# Side-chain recognition between a minibinder and Importin-8

The target was the Importin N-terminal domain of human Importin-8.

Target sequence: AENELNQSYKIINFAPSLLRIIVSDHVEFPVRQAAAIYLKNMVTQYWPDREPPPGEAIFPFNIHENDRQQIRDNIVEGIIR

Starting binder sequence: MDEALERRVELAREDKRRRGENYSREDARGIAKIAVEIYAHAFGVESLEEAARLFRRQMRRLKRVVEQ

Backbone model:
């Protein structure tokens, strides 16, 4: 079970989907909390704090540029709801 | 992809059902705390204390706009 969840962080658009769950009032709190924890772990581990080596950084996984921007844009506004 | 997310949702649902927990203000605070940690990393703020201040300032500003 953990292996399947550990693979999900590599999927483009997965982080924006977690954000959508976190901010959804119709979703049960335990589910929203689990999504929030998962997103925190992804950001902590795979947000590029470091410059990747030229031509090599694509593997291992870093969160896609577009997904990172969506996190920045939505993390504050989503929580206000 | 959606299947993995649905499985995690299902597991969390089962755990919370066993405890019989209701939605509460304390639970909302837990999500906000996690959101501050995400904010700190996404915006490169090294201090969680400072990130929490900035996050709350932004929230307060936006809340006033929405409520008005």
């Amino acid at each position: 079970a953990e292996n399947e969840l550990n693979q999900s962080y590599k999927i483009i658009n997965f982080a924006p989907s977690l954000l959508r769950i976190i901010v959804s009032d119709h979703v049960e709190f335990p589910v929203r909390q689990a999504a929030a924890i998962y997103l925190k772990n992804m950001v902590t581990q795979y947000w590029p704090d470091r410059e990747p080596p030229p031509g090599e950084a694509i593997f291992p996984f870093n969160i896609h540029e577009n997904d990172r921007q969506q996190i920045r844009d939505n993390i504050v506004e989503g929580i206000i709801r | 992809m959606d299947e993995a997310l649905e499985r995690r949702v299902e597991l969390a649902r089962e755990d919370k059902r066993r405890r019989g927990e209701n939605y509460s203000r304390e639970d909302a605070r837990g999500i906000a705390k996690i959101a501050v940690e995400i904010y700190a990393h996404a915006f490169g703020v090294e201090s969680l204390e400072e990130a929490a201040r900035l996050f709350r300032r932004q929230m307060r500003r936006l809340k006033r706009v929405v409520e008005q």

All structures and binding outcomes described here were computed rather than measured.

## The binder's helices

Mutant 1 combined Gly30Arg in the binder's helix 2 with Met59Leu in helix 3. Neither original residue had assignable contacts, because the starting design, the first incumbent, could not be placed reliably on the target. Predicted binding was unchanged, and the placement stayed uncertain.

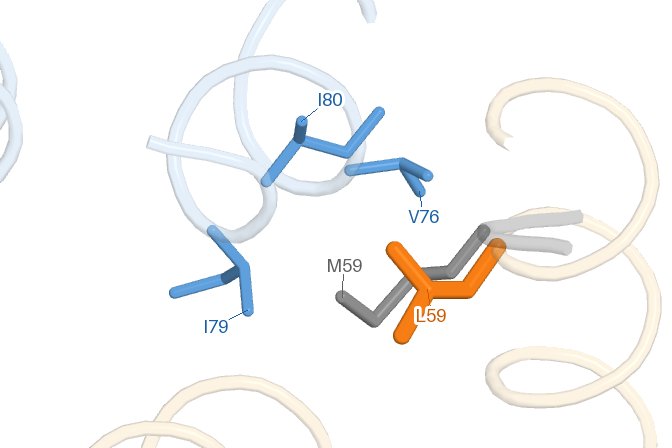
Met59Leu near target Val76, Ile79 and Ile80, with the old side chain in gray, the new one in orange and target residues in blue. Each close-up shows one of several predicted models, with close polar atoms joined by dashes; some don't hold up in repeat predictions, and the text doesn't count them.

Mutant 2 paired Gly30Arg with Asp27Glu, adding a positive charge and lengthening an acid on helix 2. It ranked as poorly as the incumbent, again without a defined interface.

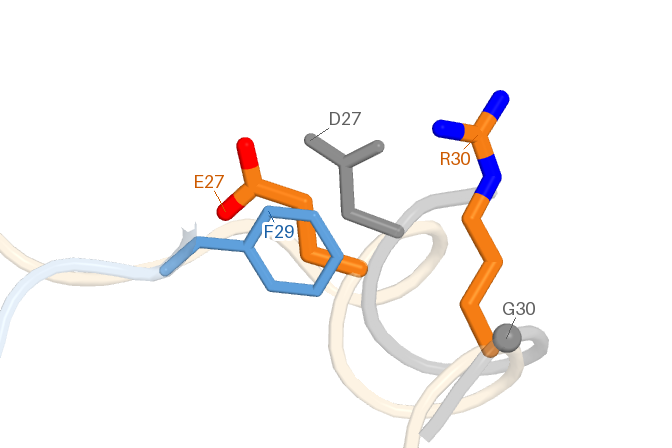
Asp27Glu and Gly30Arg with target Phe29.

Mutant 3 carried Phe43Lys, exchanging an aromatic ring on helix 2 for a flexible cation. The swap was predicted to be neutral, and the lysine had no dependable partner.

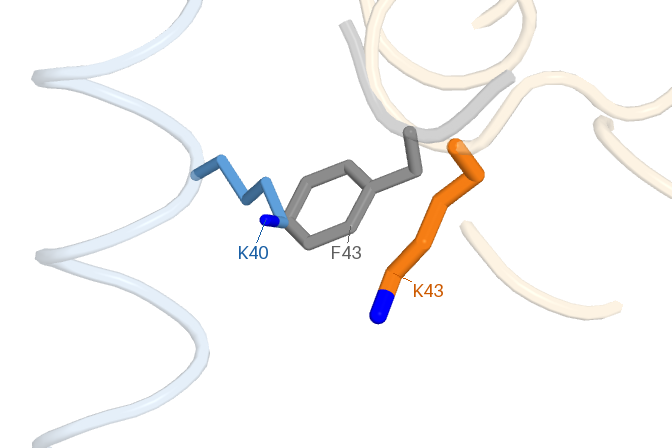
Phe43Lys near target Lys40, with the old binder superposed on the new pose.

Mutant 4 joined Asp15Met, which removed a charge from helix 1, to Asp27Glu. Predicted binding was essentially unchanged, and the binder's position remained unresolved.

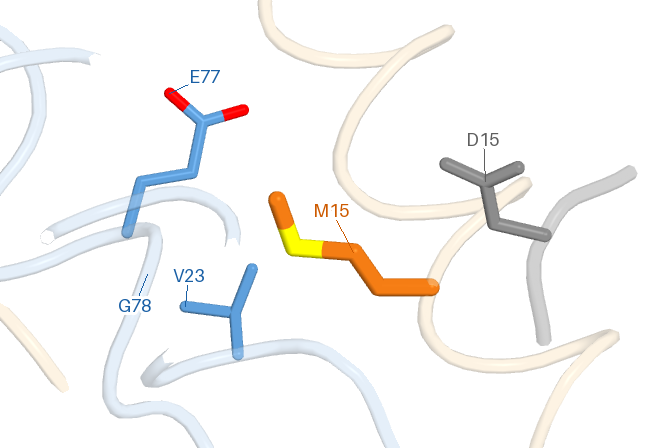
Asp15Met with target Val23, Glu77 and Gly78, the old binder overlaid on the new pose.

Mutant 5 replaced polar residues on helices 1 and 3 with aliphatic ones through Arg8Ile and Gln58Leu. It ranked no higher or lower, and the added hydrophobic surface produced no credible docking.

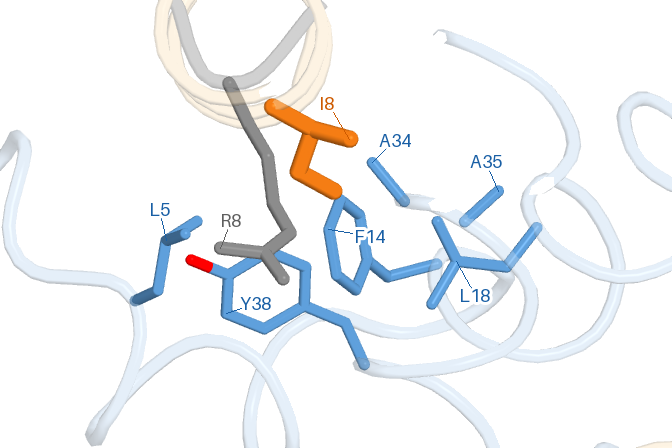
Arg8Ile with target residues including Phe14, Leu18 and Tyr38.

## Helix 2 and its neighbors

Mutant 6 introduced a larger, branched side chain with Ala35Ile. This was predicted to be neutral. Without a trustworthy complex, the fit of the isoleucine could not be judged.

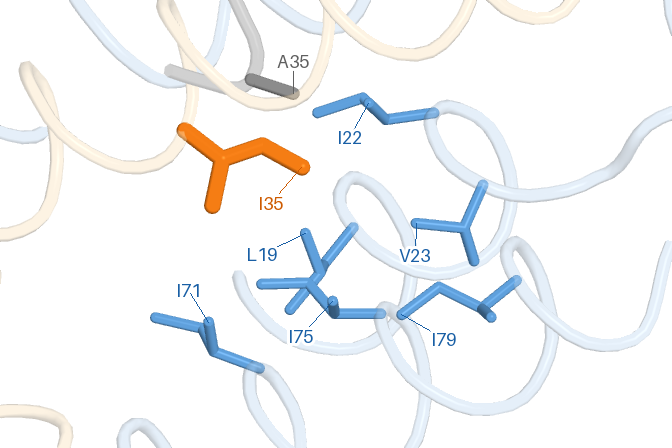
Ala35Ile with target residues including Ile22, Ile75 and Ile79.

Mutant 7 carried Asp27Glu alone, extending the acid by a methylene group. Predicted binding was unchanged and still poor, so the starting design remained the incumbent.

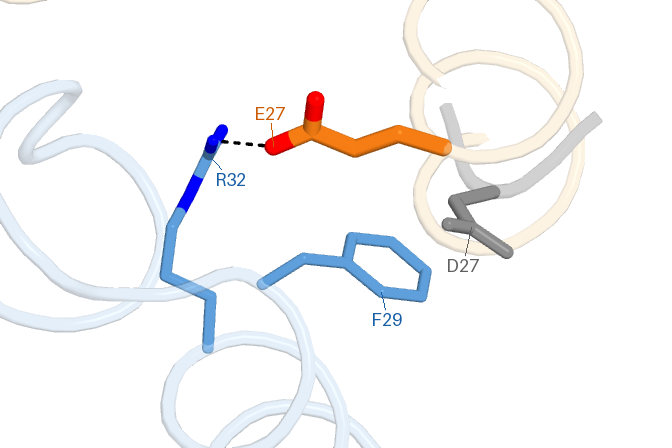
Asp27Glu beside target Phe29 and Arg32.

Mutant 8 combined Asp27Glu with His41Val, at helix 2 positions that had no assignable partners in the incumbent. Predicted binding was improved, and both swaps were carried forward. The binder now took a defined position, with Glu27 against target Phe29 and Val41 against target Val43, Thr44 and Trp47. Since Asp27Glu alone had been neutral, His41Val made the difference, although it may have needed the glutamate too. A compact hydrophobic side chain probably suited this largely nonpolar patch better than a polar imidazole.

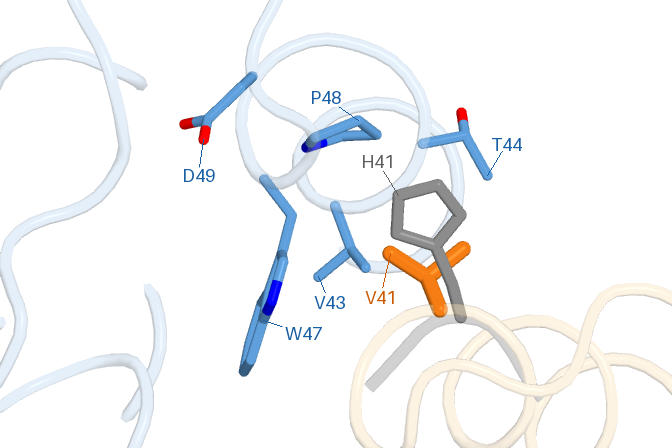
His41Val with target residues including Val43, Thr44 and Trp47.

Mutant 9 applied Arg8Ile to the new incumbent, in which Arg8 of helix 1 made no persistent contact with the target. The swap was computed to be favorable and was retained. Ile8 also stayed clear of the target, so direct contacts did not explain the gain. Elsewhere, binder Lys16 formed a salt bridge with target Asp25, while binder Glu37 lost its bridge to target Lys40. Like charges also drew together, binder Lys16 approaching target Arg32 and binder Glu21 approaching target Asp25. The isoleucine may have adjusted how helix 1 sat, an effect of little use in the undocked mutant 5.

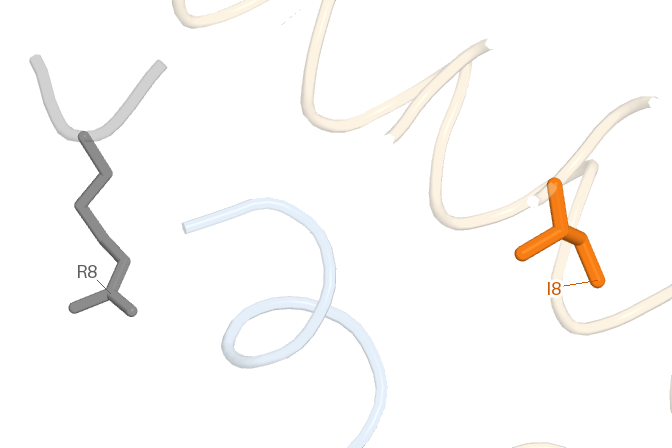
Arg8Ile, with the old binder superposed on the new pose and no target residue near enough to draw.

Mutant 10 carried Gly30Arg and Met59Leu. Gly30 had no lasting partner, whereas Met59 rested on target Val76 and Ile80. The pair was predicted to be about neutral and was not kept. Arg30 reached target Phe29, and Leu59 preserved the methionine's contacts. Other changes may have cancelled out: binder Ala12 met target Ile79, for example, but binder Arg19 lost its salt bridge to target Asp25.

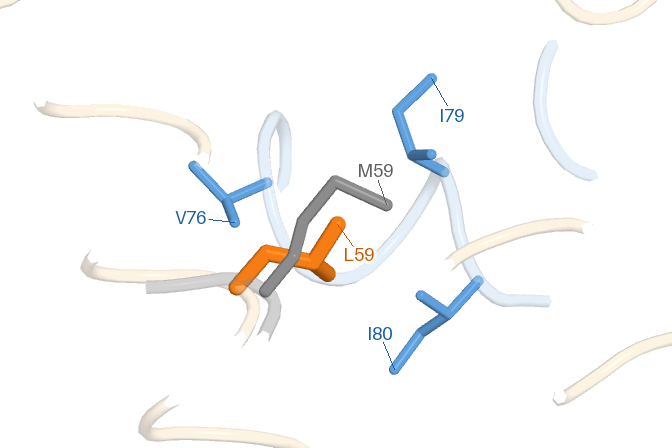
Met59Leu against target Val76, Ile79 and Ile80.

## Target Asp25 and the patch around Val43

Mutant 11 brought together Asp15Met in helix 1 and Glu21Ile in the following loop. Asp15 only grazed target Ile80 and Arg81, and Glu21 lay near the similarly charged target Asp25. The mutant ranked far higher and became the incumbent. Met15 settled against Ile80, Ile21 lay against Asp25, and binder Lys16 no longer crowded target Arg32. Relief of charge repulsion and better nonpolar cover for Ile80 were the likely reasons, although the contributions of the two swaps were not separated.

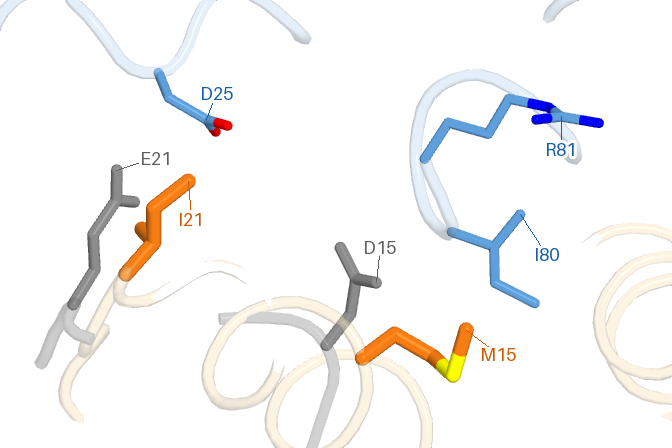
Glu21Ile and Asp15Met with target Asp25, Ile80 and Arg81.

Mutant 12 enlarged adjacent helix 2 residues through Val41Trp and Ala42Ile. Val41 touched target Val43 and Trp47, while Ala42 touched Trp47 and hydrogen-bonded through its backbone to target Arg72. Predicted binding was reduced. Trp41 added a hydrogen bond to the Val43 backbone, and Ile42 contacted Val43, Trp47 and Arg72, but the hydrogen bond to Arg72 disappeared. Binder Ala35 also parted from target Ile75, and binder Arg19 lost its bridge to target Asp25. The extra bulk may have propped the helix away from the surface.

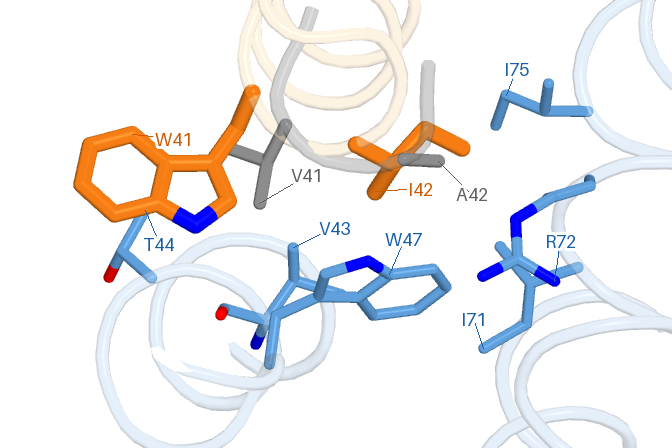
Val41Trp and Ala42Ile with target residues including Val43, Trp47 and Arg72.

Mutant 13 contained Ile38Leu and Met59Val. Ile38 sat among target Leu39, Lys40 and Ile75, and Met59 spanned target Val76 and Ile80. The combination was computed to be unfavorable. Leu38 kept those neighbors and added target Val43, but Val59 lost Val76. Valine may have been too short where leucine had sufficed in mutant 10, though the altered shape at position 38 could also have contributed.

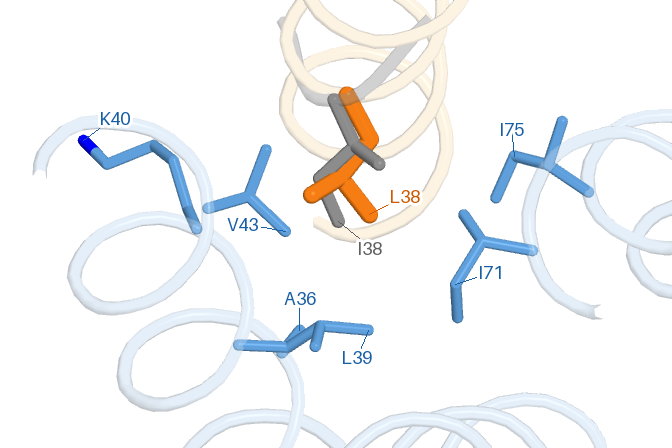
Ile38Leu with target residues including Leu39, Lys40, Val43 and Ile75.

## The rim at target Arg32 and Arg81

Mutant 14 carried Glu27Tyr and Val66Glu. Glu27 leaned on target Phe29, and Val66, near the end of helix 3, brushed target Arg81. It ranked far lower. Tyr27 retained Phe29 and hydrogen-bonded to target Arg32, while Glu66 only skimmed target Ile80. However, binder Ile31 lost Phe29, and the salt bridge from binder Arg19 to target Asp25 broke. The ring may have disturbed its neighbors, or the new acid may have been poorly tolerated near a nonpolar residue.

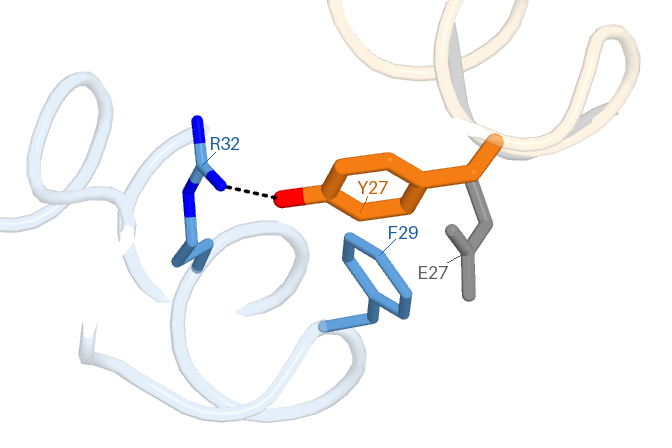
Glu27Tyr beside target Phe29 and Arg32.

Mutant 15 introduced the amides Lys16Asn and Val66Gln. Lys16, in helix 1, formed a salt bridge with target Asp25 and a hydrogen bond to the backbone of target Arg81, a residue that Val66 lightly touched. The swaps were predicted to be strongly deleterious. Asn16 bonded to the backbone of target Ile80 but no longer engaged Asp25, which binder Ile21 also left. Gln66 had no stable partner. Losing the lysine's charge and reach was a plausible cause, although both mutants that replaced Val66 fared badly.

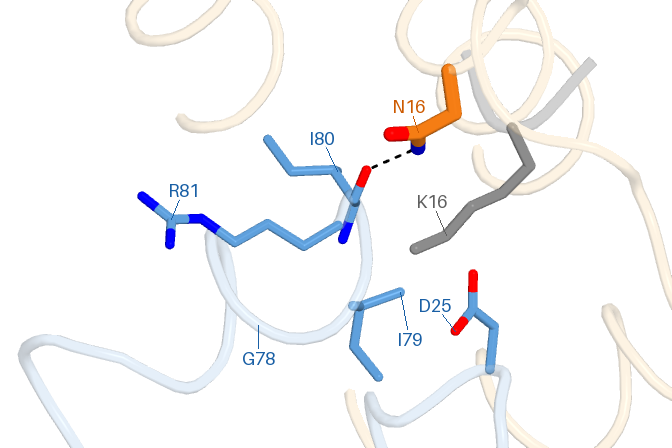
Lys16Asn with target residues including Asp25, Ile80 and Arg81.

## The surface from target Ile75 to Ile80 and the binder's loop

Mutant 16 combined Ile38Tyr and Tyr39Phe in helix 2. Ile38 contacted target Leu39, Lys40 and Ile75, and Tyr39 lay on target Val76. Predicted binding was greatly reduced, and the binder could no longer be placed reliably. A tyrosine was perhaps too large and polar for position 38, but removal of the Tyr39 hydroxyl was not tested separately.

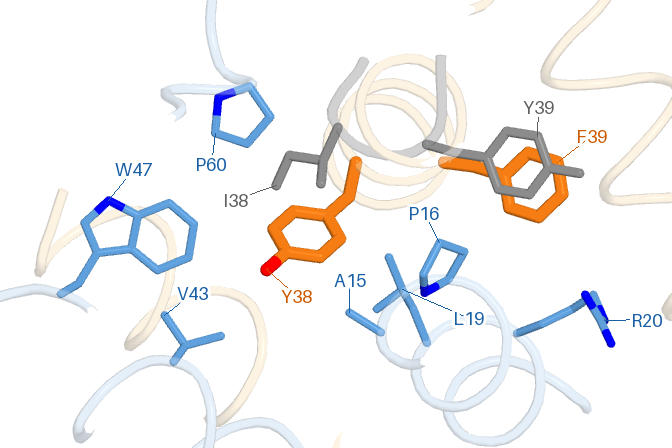
Ile38Tyr and Tyr39Phe with target residues including Leu19, Val43 and Trp47, the old binder overlaid on the new pose.

Mutant 17 paired Met15Tyr with Tyr23Glu. Met15 covered target Ile80, while Tyr23, in the loop, hydrogen-bonded to target Asp25 and lay along target Arg32. This mutant ranked lower. Tyr15 still touched Ile80, and Glu23 formed a salt bridge with Arg32, but the hydrogen bond to Asp25 was gone. Binder Lys16 came close to Arg32 and lost its bond to the target Arg81 backbone. The new ion pair apparently did not repay the disruption, to which either swap could have contributed.

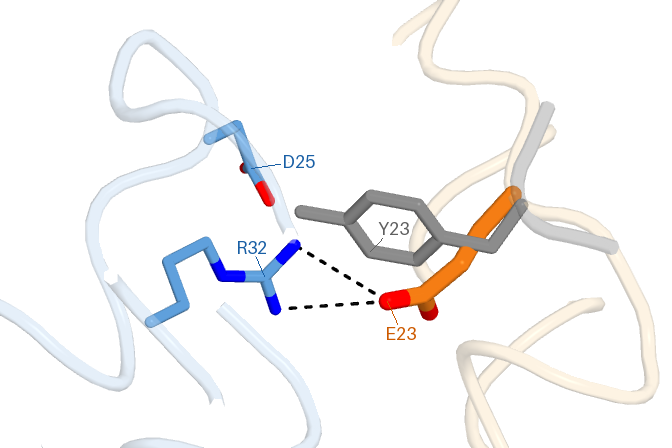
Tyr23Glu with target Asp25 and Arg32.

Mutant 18 exchanged two aromatic residues through Tyr23Leu and Phe55Gln. Tyr23 engaged target Asp25 and Arg32, and Phe55 of helix 3 covered target Ile75, Val76 and Ile79. The pair was computed to be highly unfavorable, leaving no dependable complex. Leucine could not supply the tyrosine's hydrogen bond, and glutamine was probably a poor match for an aliphatic patch; either might have been responsible.

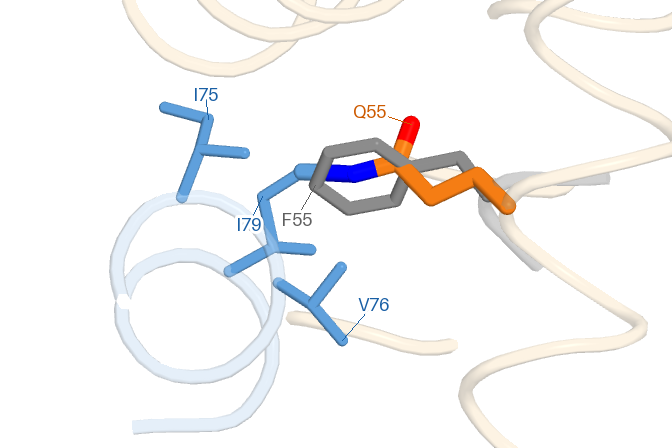
Phe55Gln with target Ile75, Val76 and Ile79.

Mutant 19 carried Ala42Pro and Met59Phe. Ala42 met target Trp47 and Arg72, and Met59 lay across target Val76 and Ile80. It ranked far below the incumbent, and its position on the target was undefined. Proline may have distorted helix 2, or the rigid phenyl ring may not have fitted where methionine and leucine had.

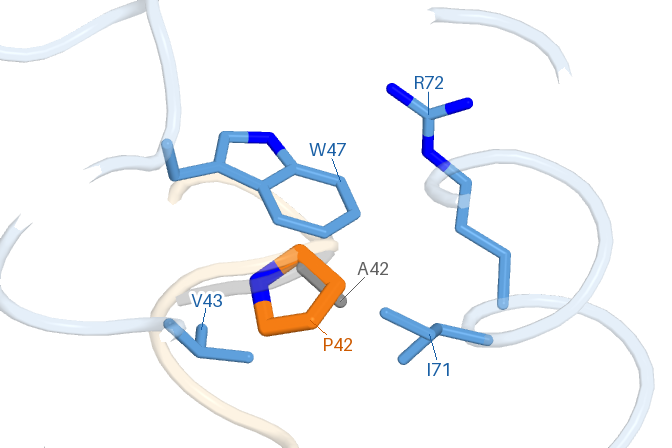
Ala42Pro with target Val43, Trp47, Ile71 and Arg72.

## The whole interface

The best design was mutant 11, which carried Arg8Ile, Asp15Met, Glu21Ile, Asp27Glu and His41Val. It ranked far higher than the start, and its interface was predicted with confidence.

Final binder sequence: MDEALERIVELAREMKRRRGINYSREEARGIAKIAVEIYAVAFGVESLEEAARLFRRQMRRLKRVVEQ

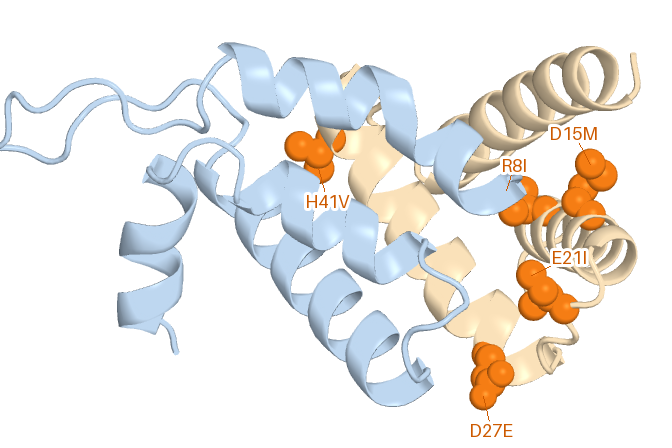
The final complex, with the target in pale blue, the binder in pale orange and side chains that differ from the start as orange spheres.

The predictions favored a closely fitted nonpolar center. On binder helix 2, this meant compact Val41 and Ala42 at the patch formed by target Val43 and Trp47, with aliphatic Ile38 against target Leu39, Lys40 and Ile75. The target's Ile75, Val76, Ile79 and Ile80 were covered by the binder's aromatic Tyr39 and Phe55 and flexible Met15 and Met59.

At the rim, the predictions favored long cations at binder positions 16 and 19, reaching target Asp25 and the Arg81 backbone. These were accompanied by an uncharged residue at 21, a hydrogen-bonding tyrosine at 23, and Glu27 and Ile31 against target Phe29. Away from the interface, isoleucine was preferred to arginine at binder position 8.

The features to avoid, inferred mostly from paired swaps, were acids near target Asp25, histidine at binder position 41, added bulk at 38, 41 or 42, proline at 42, a short or aromatic residue at 59, and polar residues at 55 or 66. New contacts seldom improved predicted binding when they displaced established ones.